Target: FAS1 domain-containing protein from Pomacea canaliculata

Target sequence: MLPPGGAIPKVLSEVPDLSILLSVVKAAGMTDQLSAVGPFTLFAPTNHAFHSLPAGELSQLFKNTTRLREVLSHHIAKGTTYSAGLQPQMTIPVLNGALSLVNEGSMVNINNASSIIFADLNASNGVIHLIDSVLFLTQ

Starting binder sequence: SKMSRRREELKEYILELVEELAKDPDYAEVVEKARELIKEGEENGAMESPAGLDNMLAMLMAMIAAMAEVVEKRRRQ

Modelled complex:
């Protein structure tokens, strides 16, 4: 594992599988916020996670930057939550809402919809966990 | 092969995304630009690998978000 090269957006730029998420961060106008002192925990959908959305849903998301910001804020927690600190069941407050997390040891599920597939990617201002589905607020 | 099938699936996803956008006539200029970017990607080899297709999608989404601001302002006039 390489040492962190900077704040969360810089780290995102160095992980090819997070290139779509970096585009989301920039389009939402949240680059500066994720570069702030922190600490933050980012639940980062991979490019595959974005491809799992119906194409119409993805295009609609990018047509509405307010909605894009709301969705992205549902992926960001204040504080540093490393995988070693995850409880068997816990609620994590995020900037927009809360996440329900079930940790079964070898698998960590979020909102019964997404799984952490790579944990504890460090940034200078937080930690990033890669997830396999985009997190949406319940509607 | 599995890589060839995955590449075709990602390519079809990108085309479907543009087709969904094309359903809105106010986005015709955005659709035209998206198709130009895809054609350029075909010509320079970017569409030949899953990594290239991921980069293409990221670029298209950034372009769509930027141009959507202009389209939505025009609608409100």
């Amino acid at each position: 594992m390489l040492p962190p090269g900077g704040a969360i957006p810089k780290v995102l730029s160095e992980v090819p599988d997070l290139s779509i998420l970096l585009s989301v961060v920039k389009a939402a106008g949240m680059t500066d916020q994720l570069s702030a002192v922190g600490p933050f925990t980012l639940f980062a959908p991979t490019n595959h996670a974005f491809h799992s959305l119906p194409a119409g849903e993805l295009s609609q998301l990018f047509k509405n930057t307010t909605r894009l910001r709301e969705v992205l804020s549902h992926h960001i927690a204040k504080g540093t939550t490393y995988s070693a600190g995850l409880q068997p069941q816990m609620t994590i407050p995020v900037l927009n809402g809360a996440l329900s997390l079930v940790n079964e040891g070898s698998m960590v599920n979020i909102n019964n919809a997404s799984s952490i597939i790579f944990a504890d990617l460090n940034a200078s201002n937080g930690v990033i966990h890669l997830i396999d589905s985009v997190l949406f607020l319940t509607q | 092969s599995k890589m060839s099938r995955r590449r075709e699936e990602l390519k079809e996803y990108i085309l479907e995304l543009v087709e969904e956008l094309a359903k809105d006539p106010d986005y015709a200029e955005v659709v035209e630009k998206a198709r130009e970017l895809i054609k350029e990607g075909e010509e320079n080899g970017a569409m030949e690998s899953p990594a290239g297709l991921d980069n293409m999608l990221a670029m298209l989404m950034a372009m769509i978000a930027a141009m959507a601001e202009v389209v939505e302002k025009r609608r409100r006039q």

All structures and binding outcomes here were computed, not measured.

## Mutant 1: Y27F, E72Y

Binder Y27, in a loop, rested against target K63, which E72 on helix 3 only grazed. With Y27F and E72Y, the binder may well bind far less avidly, by prediction. No reliable pose emerged to show which edit mattered, and both were dropped.

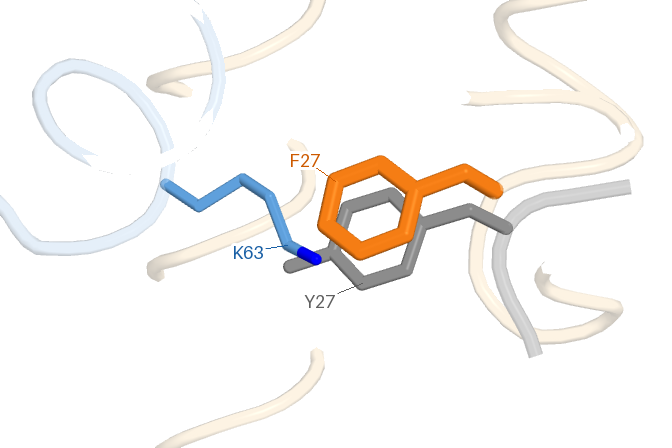
Y27F overlaid on the earlier pose by target K63, with the old side chain gray, the new orange and the target blue. Each close-up shows one of several predicted models, with close polar atoms joined by dashes; the description keeps to bonds found in a majority of the models.

## Mutant 2: Y13D

On helix 1, binder Y13 hydrogen-bonded to the backbone of target F50 and L53 and lay against H51, L53, P54, A55 and L58. Y13D was scored, and the predicted verdict was strongly detrimental. The model could not place it with confidence. A short, charged side chain probably suited this largely nonpolar patch poorly.

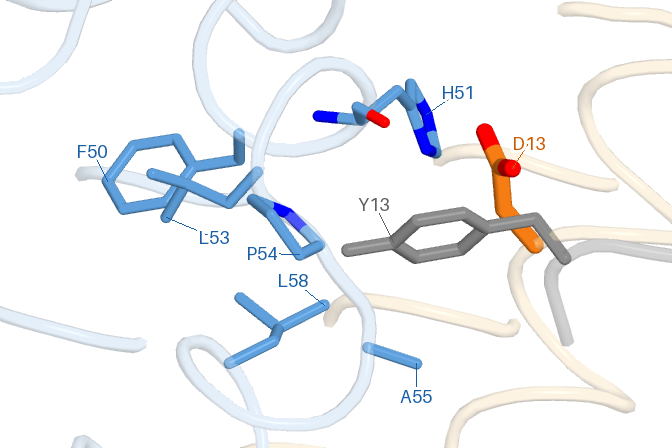
Y13D with target F50, H51, L53, P54, A55 and L58.

## Mutant 3: Y13L, A58G

Y13L changed the same tyrosine, while A58G trimmed a helix 3 residue that touched target I20 and made a backbone hydrogen bond to S23. Against the best design so far, the pair was predicted stronger, and both edits were kept.

L13 gave up the hydrogen bonds but still covered target H51, A55 and L58, suggesting that nonpolar contact could suffice. G58 only brushed target S23. Binder L17 and E20 gained target A55, and binder I64 gained target F62, while binder E16 and L21 loosened their contacts. Neither edit could be credited alone.

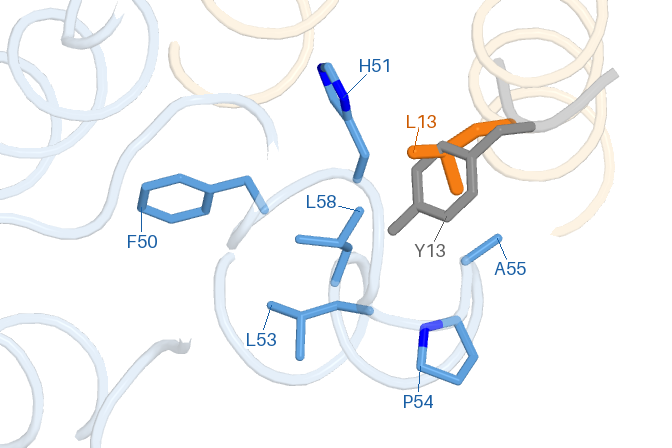
Y13L with target F50, H51, L53, P54, A55 and L58.

## Mutant 4: L57K, A68L

On helix 3, binder L57 lightly touched target I20 and H51, and A68 sat against target K63. With L57K and A68L, predicted binding fell sharply. There was no dependable pose, but a charge beside target I20 or extra bulk beside K63 could have been responsible.

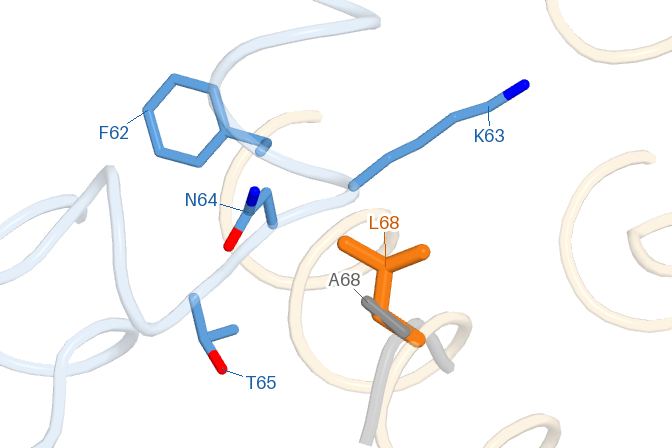
A68L overlaid on the earlier pose, near target F62, K63, N64 and T65.

## Mutant 5: L10I

Binder L10, on helix 1, leaned on target H51. The computed verdict on L10I was beneficial, and the edit was carried forward. Isoleucine touched the same histidine, so the contacts did not explain the gain, though its branching may have fitted better.

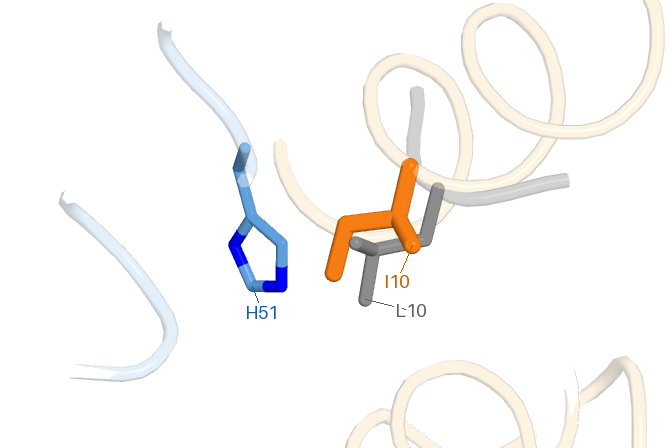
L10I beside target H51.

## Mutant 6: I10V, E16F, D54E, L57M

Binder I10 touched target H51, and E16 skimmed target A55. On helix 3, D54 hydrogen-bonded to target N47 and H51 and, like L57, contacted target I20. Against the best design so far, these four edits were predicted far weaker. No pose was trustworthy. Lengthening the aspartate may have spoiled its hydrogen bonds, but that edit was not isolated.

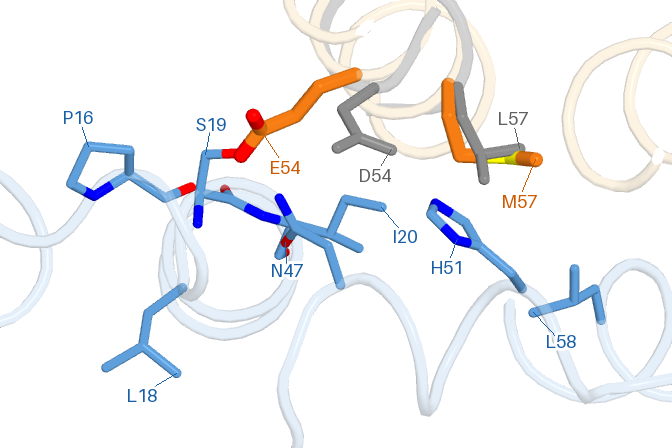
D54E and L57M overlaid on the earlier pose, near target I20, N47 and H51.

## Mutant 7: A22E, M61F

Binder A22, on helix 1, had no lasting target contact, whereas M61 on helix 3 lay against target I20, L58 and F62. With A22E and M61F, the model suggested the binder may well bind more avidly, and both were kept. E22 stayed off the interface, and F61 met the same partners. A rigid ring plausibly filled this hydrophobic site better, although the edits were not separated.

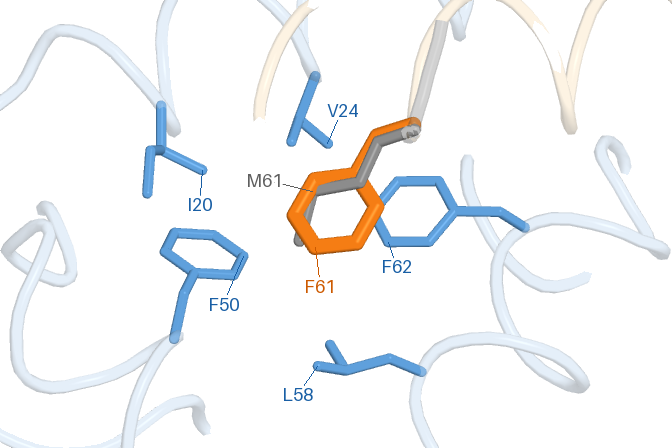
M61F among target I20, V24, F50, L58 and F62.

## Mutant 8: I10N, A68I

Binder I10 rested on target H51, and binder A68 on target K63. The I10N, A68I variant was scored as heavily detrimental to predicted binding. It yielded no credible pose. Position 10 may have missed its nonpolar side chain, or position 68 may have been crowded, as suspected in mutant 4.

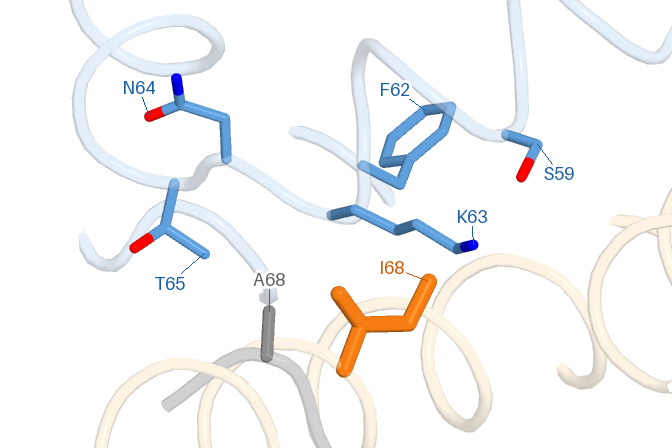
A68I overlaid on the earlier pose, near target S59, F62, K63 and T65.

## Mutant 9: R5E, R6E, A65I, A68G

On helix 1, binder R5 made no steady contact and R6 formed a salt bridge with target D17. On helix 3, A65 just reached target A27, F62 and T65, while A68 touched target K63. Against the best design so far, this mutant was predicted stronger, and all four edits went forward.

I65 now nestled against target V24, A27, F62 and L68, and binder F61 added target V24 and F50. E5 stayed clear, E6 lost the salt bridge and grazed target H51, and G68 skimmed target K63 and T65. Fuller hydrophobic packing was the likeliest reason, though no edit was tested alone.

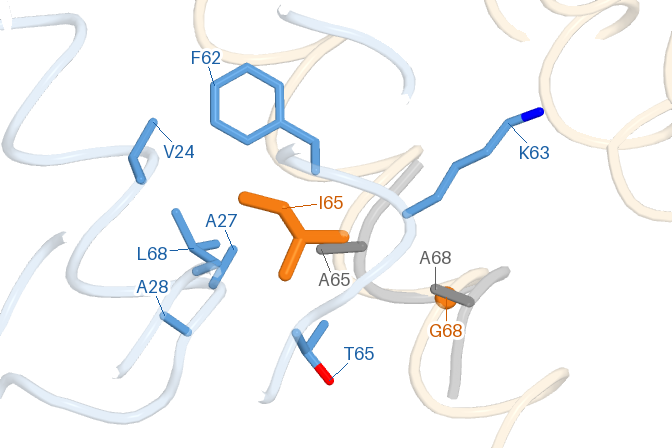
A65I and A68G with target V24, A27, F62, K63, T65 and L68.

## Mutant 10: L13G, L21N

Binder L13 covered target H51, A55 and L58, while L21, also on helix 1, brushed target S59 and K63. With L13G and L21N, the binder was expected to bind much less avidly. Its placement was uncertain. Glycine probably left the patch bare and may have destabilized the helix, though L21N could have contributed.

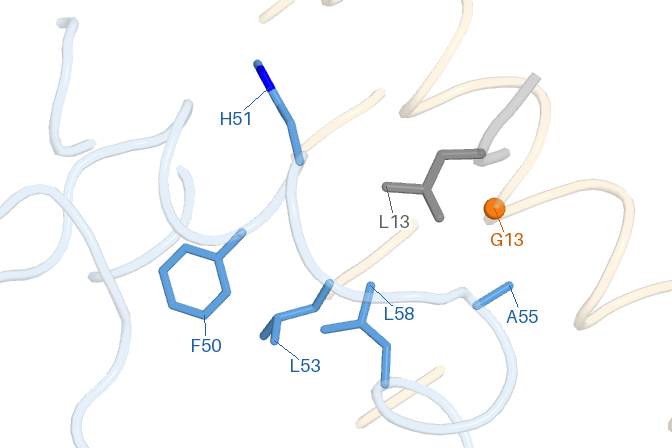
L13G overlaid on the earlier pose, near target H51, A55 and L58.

## Mutant 11: F61Y, E69Q

Binder F61 sat among target I20, V24, F50, L58 and F62. Further along helix 3, E69 hydrogen-bonded to target T65 and formed a salt bridge with target R69. The predicted verdict on F61Y with E69Q was detrimental.

Y61 kept the same neighbors. Q69 still touched target T65 but traded its polar contacts for a hydrogen bond to the target A27 backbone, and binder I64 lost target K63. A hydroxyl in a hydrophobic site may have been costly, as may the lost salt bridge.

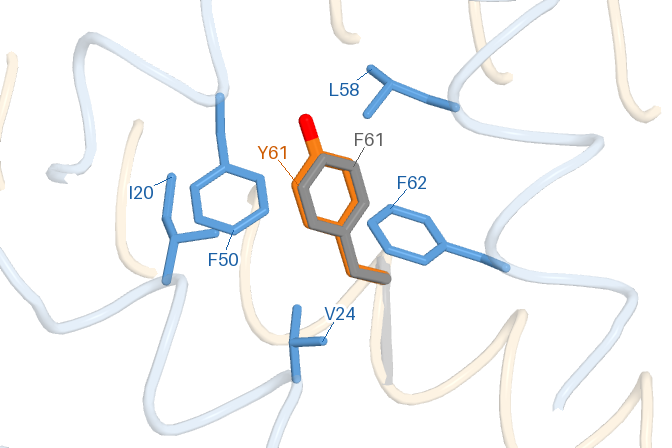
F61Y among target I20, V24, F50, L58 and F62.

## Mutant 12: I10L, D54E, G58Y, I64A

Binder I10 touched target H51, and D54 hydrogen-bonded to target N47 and H51. G58 lay close to target I20 and S23, and I64 leaned on target F62 and K63. Against the best design so far, the combination was predicted far weaker and gave no reliable pose. It reversed a favorable edit and shortened a packing side chain, and tyrosine may not have fitted at position 58.

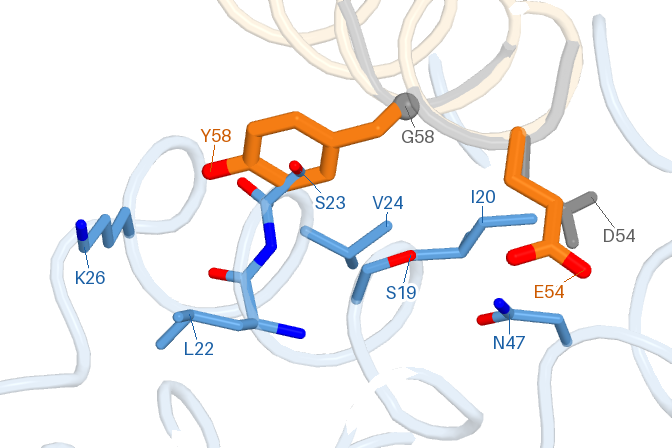
D54E and G58Y overlaid on the earlier pose, near target S19, I20, S23 and N47.

## Mutant 13: I10N, E16W, Y27Q, I65L

Binder I10, E16 and Y27 met target H51, A55 and K63 respectively, E16 only faintly. Binder I65 contacted target V24, A27, F62 and L68. With these four edits, modelled binding dropped steeply and no convincing pose remained. I10N had also appeared in mutant 8, making it a suspect, but the cause was unresolved.

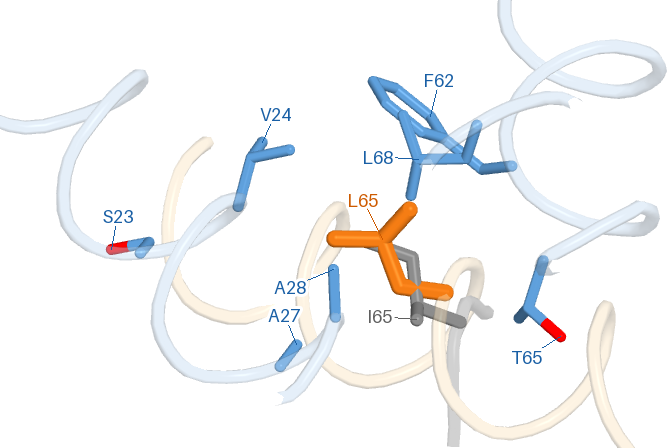
I65L overlaid on the earlier pose, near target V24, A27, F62 and L68.

## Mutant 14: L13D, E36K, A62P, I65K

Binder L13 and I65 each covered a largely nonpolar target patch. E36 on helix 2 had no steady contact, and A62 on helix 3 grazed target S23 and A27. The computed verdict was severely detrimental, with no dependable pose. Charges on both patches and a proline within a helix were all plausible causes.

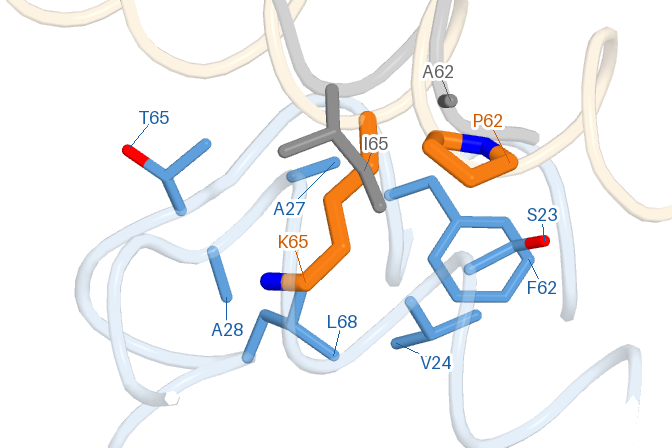
I65K and A62P overlaid on the earlier pose, near target S23, V24, A27, F62 and L68.

## Mutant 15: D54L

Binder D54 touched target I20 and hydrogen-bonded to target N47 and H51. Against the best design so far, D54L was predicted far weaker. Leucine touched only target S19. Helix 1 contacts also changed: binder I10 and L13 left target H51, L13 left A55, I10 moved onto target I20, and binder E12 took up H51. The aspartate's hydrogen bonds had probably helped hold the binder in register.

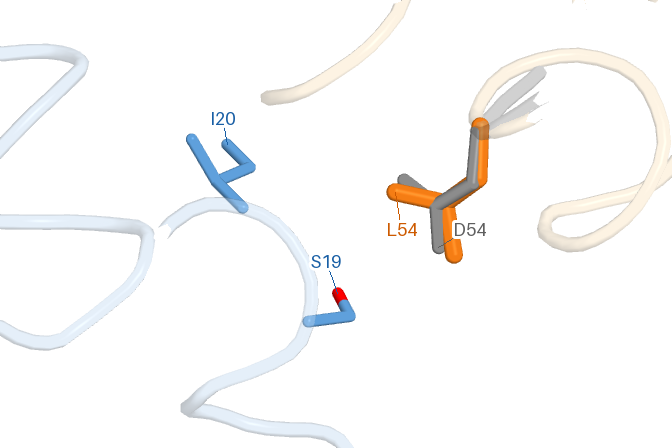
D54L with the old binder overlaid on the new pose, near target S19 and I20.

## Mutant 16: E69M

Binder E69 had a hydrogen bond to target T65 and a salt bridge with target R69. With E69M, the binder may well bind much as before, according to the model, and the edit was not kept. Methionine lay against target A28 and T65. Either this packing compensated or the polar contacts had been worth little, which would point toward F61Y in mutant 11.

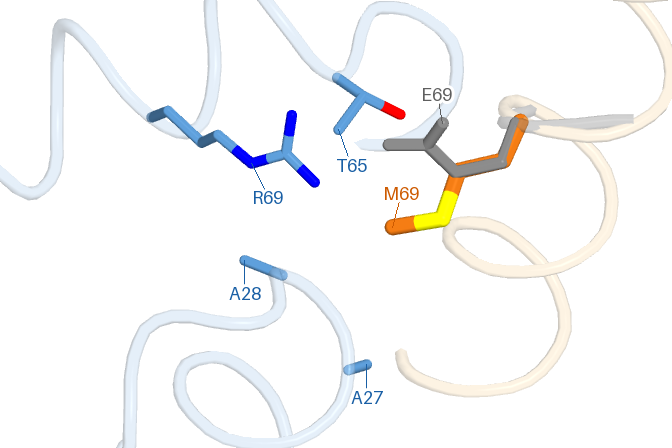
E69M with target A27, A28, T65 and R69.

## Mutant 17: I65K, E69M

Binder I65 sat against target V24, A27, F62 and L68, and E69 paired with target T65 and R69. The I65K, E69M variant was scored as strongly detrimental to predicted binding.

The pose shifted, leaving K65 with a hydrogen bond to the target A27 backbone and M69 without steady contact. Binder I10 and L13 slipped off target H51, and E6 approached the like-charged target D17. Since E69M alone was neutral, the likely cause was lysine on the hydrophobic patch.

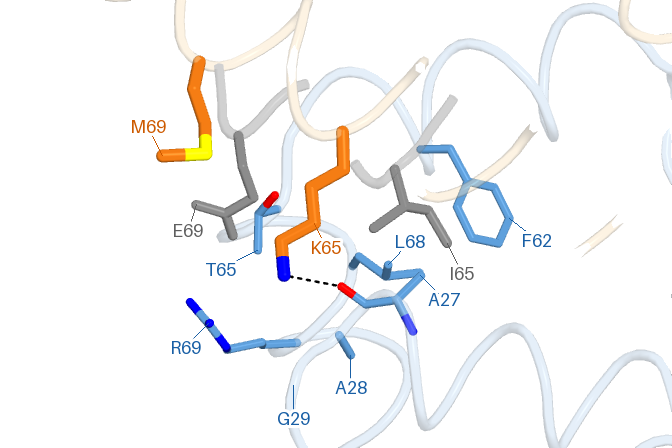
I65K and E69M with target A27, A28, F62, T65, L68 and R69.

## The best design

Mutant 9 was the best overall, carrying R5E, R6E, L10I, Y13L, A22E, A58G, M61F, A65I and A68G. It was predicted to bind far better than the start, with a confidently modelled interface.

Final sequence: SKMSEEREEIKELILELVEELEKDPDYAEVVEKARELIKEGEENGAMESPAGLDNMLGMLFAMIIAMGEVVEKRRRQ

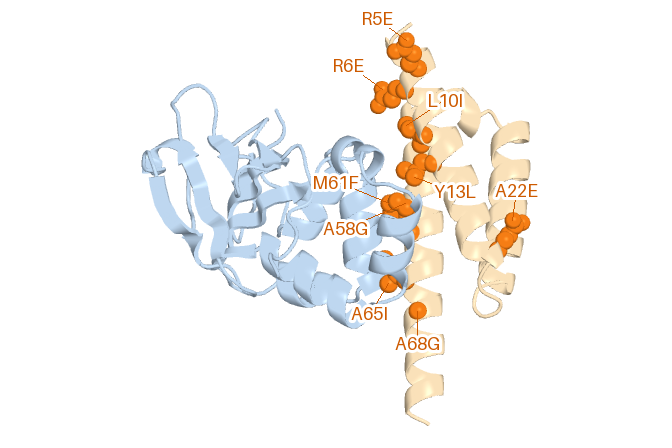
The final complex, with the target pale blue, the binder pale orange and changed side chains as orange spheres.

## What the target wants

The predictions favored a hydrophobic center on binder helix 3: phenylalanine at 61 against target I20, V24, F50, L58 and F62, and isoleucine at 65 against target V24, A27, F62 and L68, supported by binder L57 and I64. On helix 1, they favored isoleucine at 10 against target H51 and leucine at 13 across target H51, A55 and L58.

Among polar contacts, binder D54, bonded to target N47 and H51, appeared worth keeping. Binder D24 and Y27 met target K63, but neither was tested alone. Position 69 accepted glutamate or methionine.

The predictions argued against charge at binder positions 13 and 65 and against leucine at 54. Less certainly, since these edits came in combinations, they disfavored asparagine at 10, a hydroxyl at 61, and bulk at 58 or 68, where the best design had glycine.